Editing a minibinder against an Enterobacterales lipoprotein

The target is a lipoprotein from Enterobacterales.

Target sequence: MTDNSVRLVVRAGILTLALLGGAACQQAKPNAAAKPQPASSVEPQRQQREAQRLQQCQQALTALQKINPEGYQEYQRAFDSLMSGASQYAGLRARVNDDTQETVDALYRYKVSRLCAAIEQAVMTGLVERGEQVK

Starting binder sequence: DEEEKEERKEYRKELVEELSEIIAKLYKKASKNPKNPKNKKLLKFLKEFAKNVSRARDIIDDEDNDGDFYKLQMYLAYLQKFQ

Co-folded model of the target and the binder:
Amino acid sequence: MTDNSVRLVVRAGILTLALLGGAACQQAKPNAAAKPQPASSVEPQRQQREAQRLQQCQQALTALQKINPEGYQEYQRAFDSLMSGASQYAGLRARVNDDTQETVDALYRYKVSRLCAAIEQAVMTGLVERGEQVK
Amino acid sequence: DEEEKEERKEYRKELVEELSEIIAKLYKKASKNPKNPKNKKLLKFLKEFAKNVSRARDIIDDEDNDGDFYKLQMYLAYLQKFQ
């Protein structure tokens, strides 16, 4: 049985090492001081950060099931709804224009980010409440 | 630039390969008890994810399809719970 987490980490690490040959991370650009939005210009690192956030989000949701089973159900349903919507949209994406693709893609990124932030906050709140109640 | 393009392609290939493996493995497991409601729901997602992975495989070299591959990242994270 292959360990998915180990494979992701190894692949991400290998890709990062391939970049070291150039020291060509976007951070080498002197104009980073003008605006702090150069993240989109370093595609492999951005993709790796996005993958890590999604993994952490799912891990947080799994932890929430133990911490607050009542609250967990709502967040799990929201996550299921996002997966259902994203997979349905993926079947239609090629048939809509580029502007619609960009808008709907951004919408899913936003919805995931908002849900994951809420999940992580719920985990934090639940851990604090449990700590106060144990003794 | 050309180094960024090659790294993006490599990441996309690895993502497609890993997700394909996980989908196939979970599909086999869930198919052993397909009438279980939890497995019914999972099998439905796995069929949709497999279609989307197959579509993404055909566009690995495209420069403008980050949205398709972000969704594959979403599927991978979602499926971790079932492994």
């Amino acid at each position: 049985m292959t360990d998915n987490s180990v494979r992701l980490v190894v692949r991400a690490g290998i890709l990062t090492l391939a970049l070291l040959g150039g020291a060509a991370c976007q951070q080498a650009k002197p104009n980073a001081a003008a605006k702090p939005q150069p993240a989109s210009s370093v595609e492999p690192q951005r993709q790796q950060r996005e993958a890590q956030r999604l993994q952490q989000c799912q891990q947080a949701l799994t932890a929430l099931q133990k911490i607050n089973p009542e609250g967990y159900q709502e967040y799990q349903r929201a996550f299921d709804s996002l997966m259902s919507g994203a997979s349905q949209y993926a079947g239609l994406r090629a048939r809509v224009n580029d502007d619609t693709q960009e808008t709907v893609d951004a919408l899913y990124r936003y919805k995931v980010s908002r849900l994951c932030a809420a999940i992580e906050q719920a985990v934090m709140t639940g851990l604090v409440e449990r700590g106060e109640q144990v003794k | 630039d050309e180094e960024e393009k090659e790294e993006r392609k490599e990441y996309r290939k690895e993502l497609v390969e890993e997700l394909s493996e996980i989908i196939a493995k979970l599909y086999k497991k869930a198919s052993k008890n397909p009438k279980n409601p939890k497995n019914k729901k999972l099998l439905k997602f796995l069929k949709e994810f497999a279609k989307n992975v197959s579509r993404a495989r055909d566009i690995i070299d495209d420069e403008d399809n980050d949205g398709d591959f972000y969704k594959l990242q979403m599927y991978l994270a979602y499926l971790q719970k079932f492994q």

Every structure and outcome here is a computed prediction, and none comes from an experiment.

The first variant is E14V+A77L. In the starting binder, which serves as the reference, Glu14 has no steady target contact, while Ala77 on helix 3 rests against the target's Leu54. The pair is predicted to be very damaging. The binder can no longer be placed confidently, so there are no new contacts to read. Leucine may be too bulky at position 77, but the effects of the two edits cannot be separated.

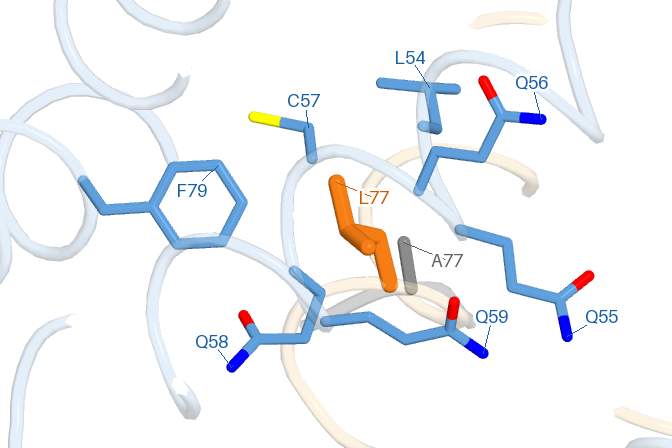
A77L is overlaid on the reference pose near target Leu54, Gln58 and Phe79, with the old side chain gray, the new one orange and target residues blue. These views use one predicted model apiece and draw its polar contacts as dashes; the text follows the consensus of the predictions, so the two can differ.

Next comes E7F+N52L. The binder's Glu7 lies against target Leu19 and Pro44, and its Asn52 hydrogen-bonds to the backbone of target Ser87 and touches Ala90. The modelled interface deteriorates sharply, leaving no reliable pose. A leucine side chain cannot make that hydrogen bond, although the large ring at position 7 could also be responsible.

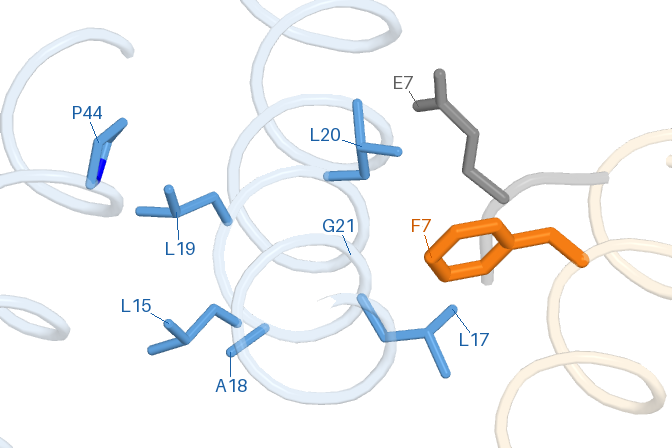
E7F is shown with target Leu19 and Pro44.

D68L replaces a binder aspartate that sits against the target's Arg93 and forms a salt bridge with it. This edit is predicted to do severe damage, and the binder's placement becomes uncertain. Leucine has a similar branched shape but no charge, which suggests that the pairing with arginine is what matters.

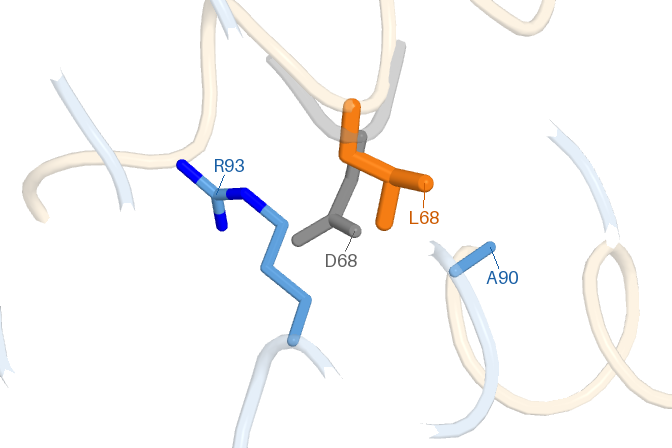
D68L is overlaid on the reference pose beside target Ala90 and Arg93.

K41E+N52I alters two residues of binder helix 2: Lys41, which forms a salt bridge with target Asp80, and Asn52, which bonds to the backbone of target Ser87. The modelled interface deteriorates greatly, and no dependable arrangement emerges. Repulsion between the new glutamate and the target aspartate is one plausible cause, and the missing asparagine amide is another.

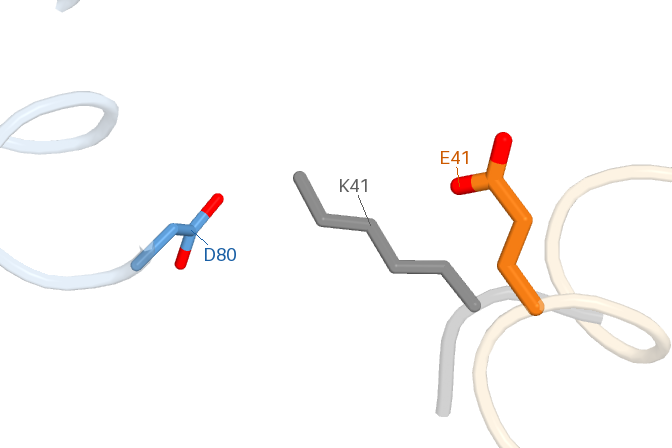
K41E is overlaid on the reference pose next to target Asp80.

In Q73I, the edited binder glutamine hydrogen-bonds to the backbone of target Gln47 and leans on target Ala51. The edit is predicted to be strongly damaging, with no trustworthy pose. Isoleucine is nonpolar and branches close to the backbone, so either its chemistry or its shape may fit poorly.

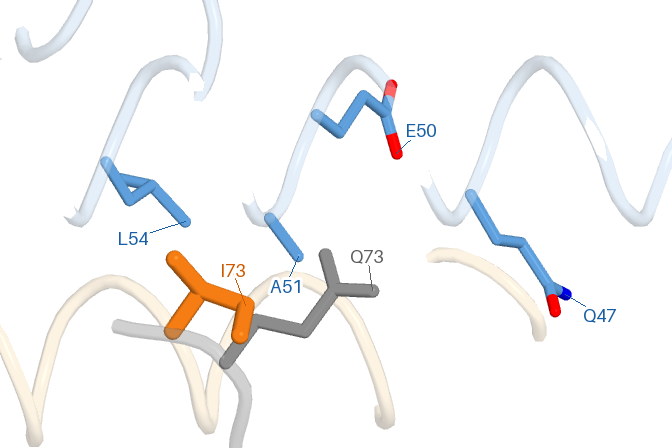
Q73I is overlaid on the reference pose among target Gln47, Glu50, Ala51 and Leu54.

F49H+Y70Q changes two binder aromatics. Phe49 touches target Ser87, and Tyr70 lies against target Glu50, Leu54 and Arg109. The modelled interface deteriorates badly, and the binder has no clear position. Both replacements are smaller and more polar, so lost packing at either site could explain this.

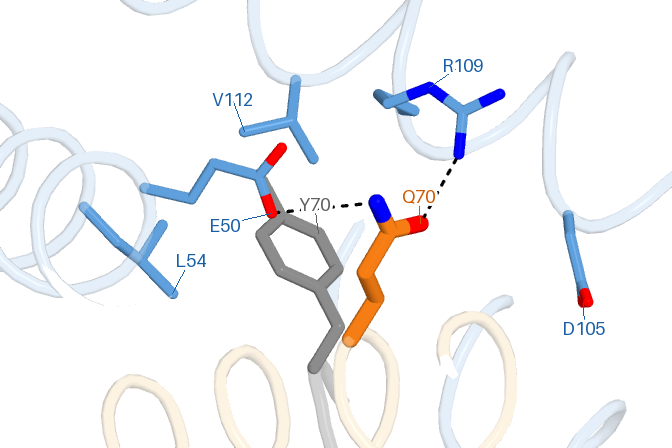
Y70Q is shown with target Glu50, Leu54 and Arg109.

R8K swaps one positive residue for another on binder helix 1, where Arg8 only grazes target Glu43 and Gln47. It is predicted to be tolerated, and the starting design remains the reference. Lysine brushes the same two residues, while the pose shifts and binder Lys41 loses its packing against target Asp80. Position 8 probably contributes little with either side chain.

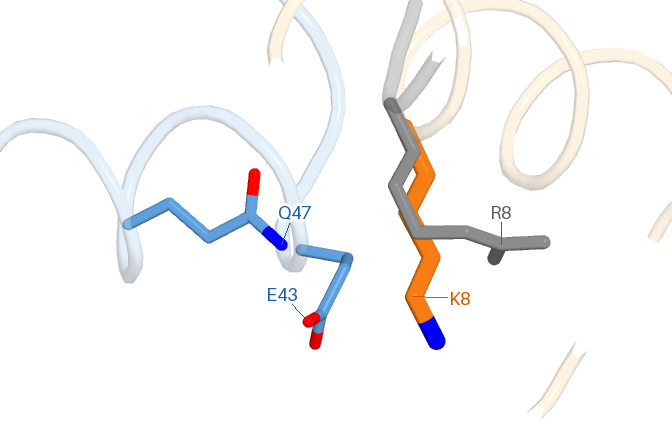
R8K is shown with target Glu43 and Gln47.

Y70M edits only the binder tyrosine that lies against target Glu50, Leu54 and Arg109. It is predicted to be highly damaging and yields no credible complex. Hydrophobicity alone seems insufficient here, perhaps because flexible methionine lacks the broad, rigid face of a ring.

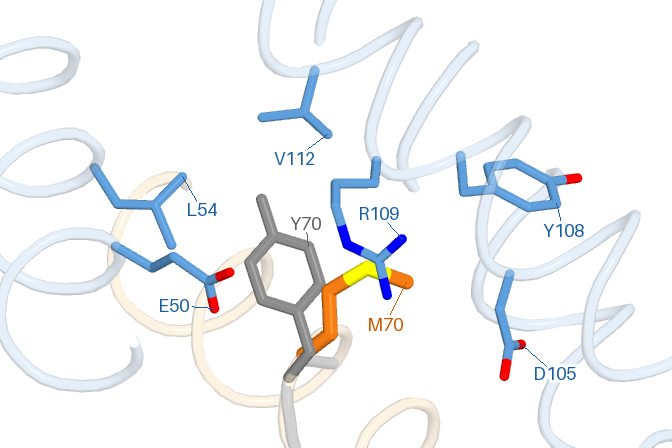
Y70M is shown with target Glu50, Leu54, Arg109 and Val112.

R55H replaces an arginine on binder helix 2 that hydrogen-bonds to the backbone of target Ala90. The modelled interface deteriorates severely, and the binder finds no settled position. Histidine is shorter and mostly uncharged, so it may be unable to sustain that bond.

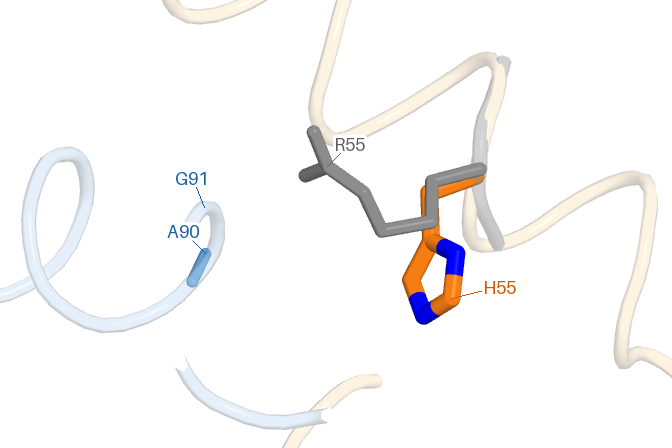
R55H is overlaid on the reference pose beside target Ala90 and Gly91.

D64Q+N65A changes the binder loop just before helix 3. Asp64 makes only a glancing contact with target Arg93, while Asn65 hydrogen-bonds to it. The modelled interface improves, and this variant becomes the reference. Gln64 now bonds to Arg93 through its own backbone, and Ala65 hardly reaches the arginine. The loop may sit more comfortably this way, though neither edit can be credited alone.

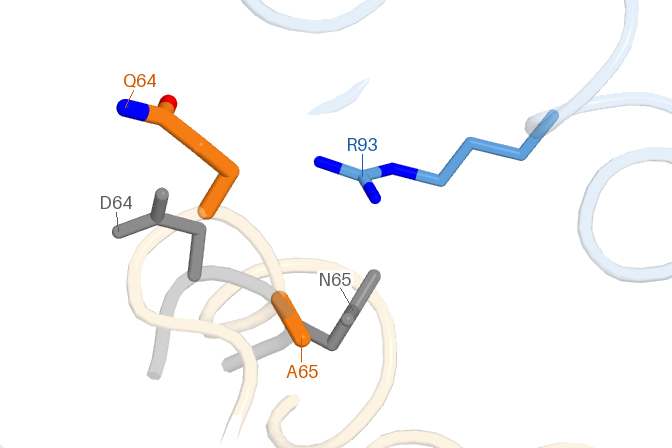
D64Q+N65A is shown with target Arg93.

Q73V returns to the binder glutamine that bonds to the backbone of target Gln47 and touches Ala51. Heavy damage is predicted, with the binder's placement left in doubt. Like isoleucine, valine branches near the backbone and has no polar tip, so the same explanations may apply.

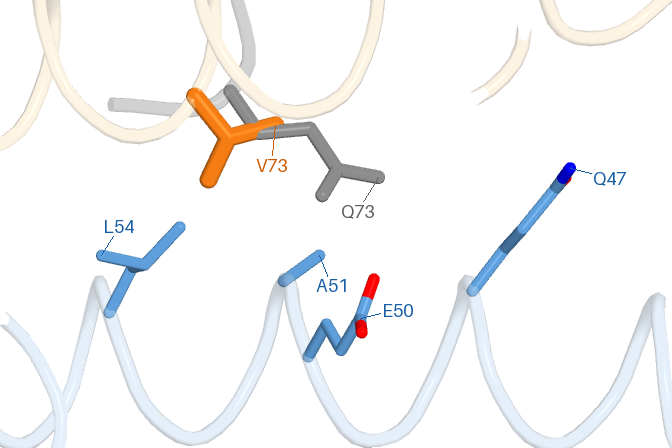
Q73V is overlaid on the reference pose among target Gln47, Glu50, Ala51 and Leu54.

Q73S puts a small polar residue at that position, facing target Gln47 and Ala51. The modelled interface deteriorates drastically, and no convincing pose remains. Polarity alone is apparently not enough, and serine may be too short to span the gap.

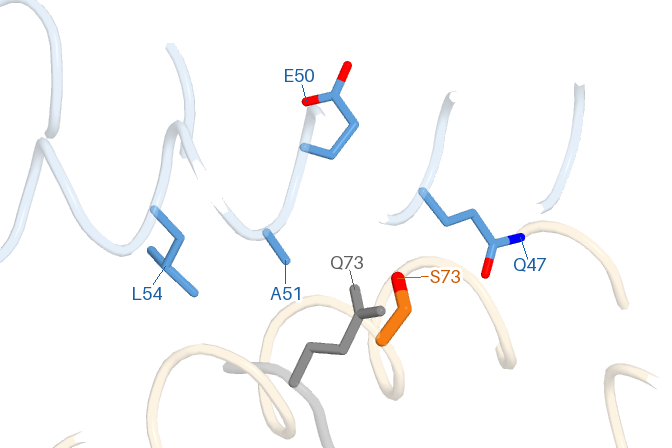
Q73S is shown with target Gln47, Glu50, Ala51 and Leu54.

Q80H lies near the end of binder helix 3, where Gln80 rests against target Gln58 in the reference. The edit is predicted to be damaging. The pose shifts, histidine only skims target Gln55, and binder Glu4 comes close to the like-charged target Glu43. The lost packing and the new repulsion could both contribute.

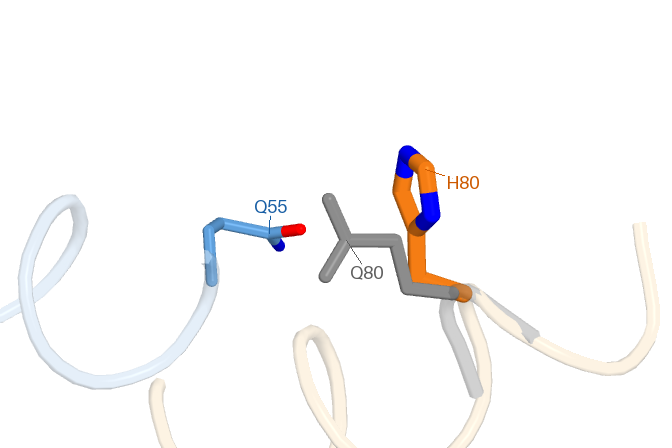
Q80H is shown near target Gln55, with the reference binder overlaid on the new pose.

Y78S replaces a binder tyrosine that nestles against target Phe79, Asp80 and Met83 and hydrogen-bonds to Asp80. The modelled interface deteriorates greatly, leaving the binder without a reliable placement. Serine keeps a hydroxyl, but it probably cannot reach the aspartate or fill the space the ring occupied.

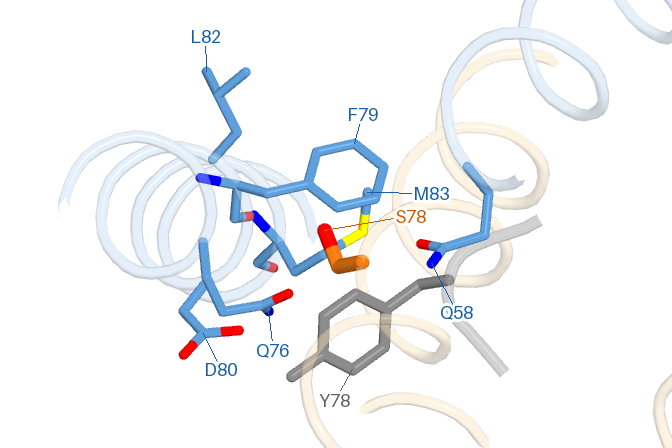
Y78S is overlaid on the reference pose near target Phe79, Asp80 and Met83.

K81Q neutralizes a binder lysine that touches target Gln58 and hydrogen-bonds to Gln76. It is predicted to be advantageous and joins the loop edits in the reference. Glutamine keeps the bond to Gln76 but not the Gln58 contact. Elsewhere, binder Tyr75 takes over from Asn52 in bonding to the backbone of target Ser87, while binder Lys71 and Met74 lose contact with target Ala90 and Ala86, respectively. These mixed changes do not clearly explain the gain.

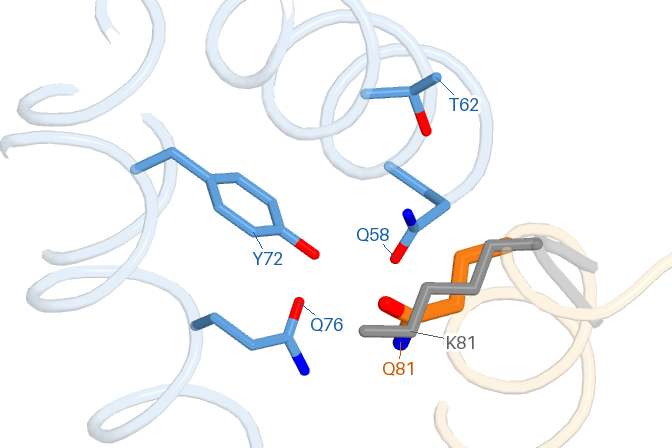
K81Q is shown with target Gln58, Thr62, Tyr72 and Gln76.

K71I edits a lysine on binder helix 3 that lies against target Ala86 and Tyr89, forms a salt bridge with Asp105 and sits near the positive Arg93. The modelled interface improves greatly, and the edit is carried into the reference. Isoleucine packs against target Ala86, Tyr89 and Ala90. Binder Asn52 regains its bond to the Ser87 backbone, and Met74 its contact with Ala86. Binder Tyr75 now bonds to the side chain of target Ser87, although it and Phe49 stop packing against that residue. A better nonpolar fit and relief from repulsion probably outweigh the lost salt bridge.

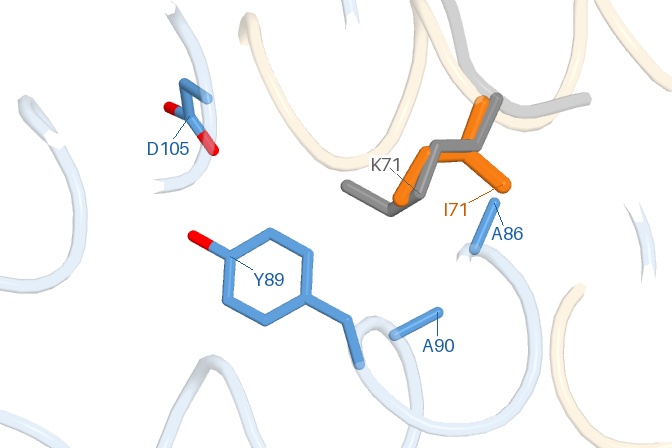
K71I is shown with target Ala86, Tyr89, Ala90 and Asp105.

Y70F+Q73E changes binder Tyr70, which contacts target Glu50, Leu54 and Arg109, and binder Gln73, which bonds to the backbone of target Gln47. The pair is predicted to be tolerated, and the reference stays as it is. Phenylalanine keeps the Glu50 and Arg109 contacts and trades Leu54 for Val112. Glu73 loses the backbone bond and touches target Ala51, close to the like-charged Glu50. Binder Ala77 and Gln81 gain contacts with target Gln55 and Gln58, respectively. At position 70, the ring seems to matter more than the hydroxyl.

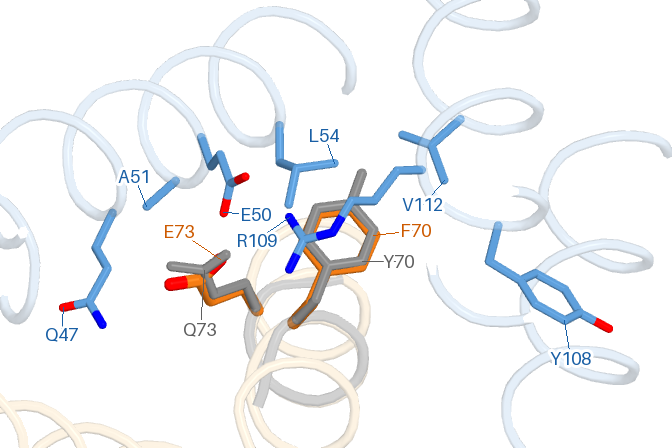
Y70F+Q73E is shown with target Gln47, Glu50, Ala51, Arg109 and Val112.

Q73E alone replaces the binder glutamine bonded to the backbone of target Gln47. The modelled interface is essentially unchanged in quality, and the edit is not kept. Glutamate again touches target Ala51 near Glu50, and binder Ala77 again picks up target Gln55. Since glutamate is tolerated while isoleucine, valine and serine are not, a long polar side chain shaped like glutamine may matter more than that particular hydrogen bond.

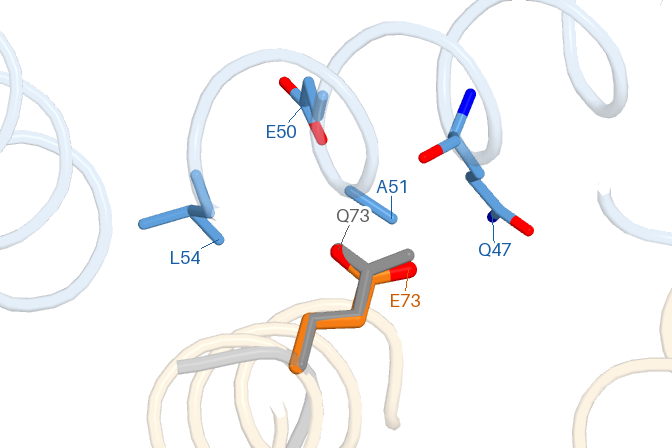
Q73E is shown among target Gln47, Glu50, Ala51 and Leu54, with the reference binder overlaid on the new pose.

The best design overall carries D64Q+N65A+K71I+K81Q. Its interface is confidently modelled and is predicted to be far better than that of the starting binder.

Final binder sequence: DEEEKEERKEYRKELVEELSEIIAKLYKKASKNPKNPKNKKLLKFLKEFAKNVSRARDIIDDEQADGDFYILQMYLAYLQQFQ

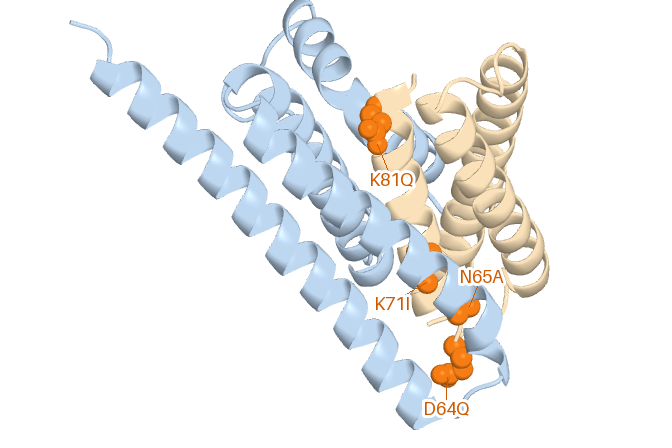
The final complex is shown with the target pale blue, the binder pale orange and the side chains that differ from the start as orange spheres.

Against this target, the predictions favor an interface carried mainly by binder helix 3. They favor an aromatic ring at position 70 against target Glu50 and Arg109, nonpolar isoleucine at 71 against Ala86, Tyr89 and Ala90, glutamine or glutamate at 73, and tyrosine at 78 against Phe79, Asp80 and Met83. Binder Met74 and Phe45 also pack around target Met83, though no variant tests them.

Around this core, the predictions favor polar partners on the binder: Asp68 and the backbone of the Gln64 and Ala65 loop for target Arg93, arginine at 55, and glutamine at 80 and 81. Binder Glu7, Lys41, Phe49, Asn52 and Ala77 are sensible to keep, although the evidence for them comes only from paired edits. The predictions disfavor removing the rings at 70 or 78, placing short or nonpolar branched residues at 73, swapping the acid at 68 for leucine, and putting histidine at 55 or 80. They also prefer to avoid lysine at 71, close to target Arg93, even though it offers a salt bridge to Asp105.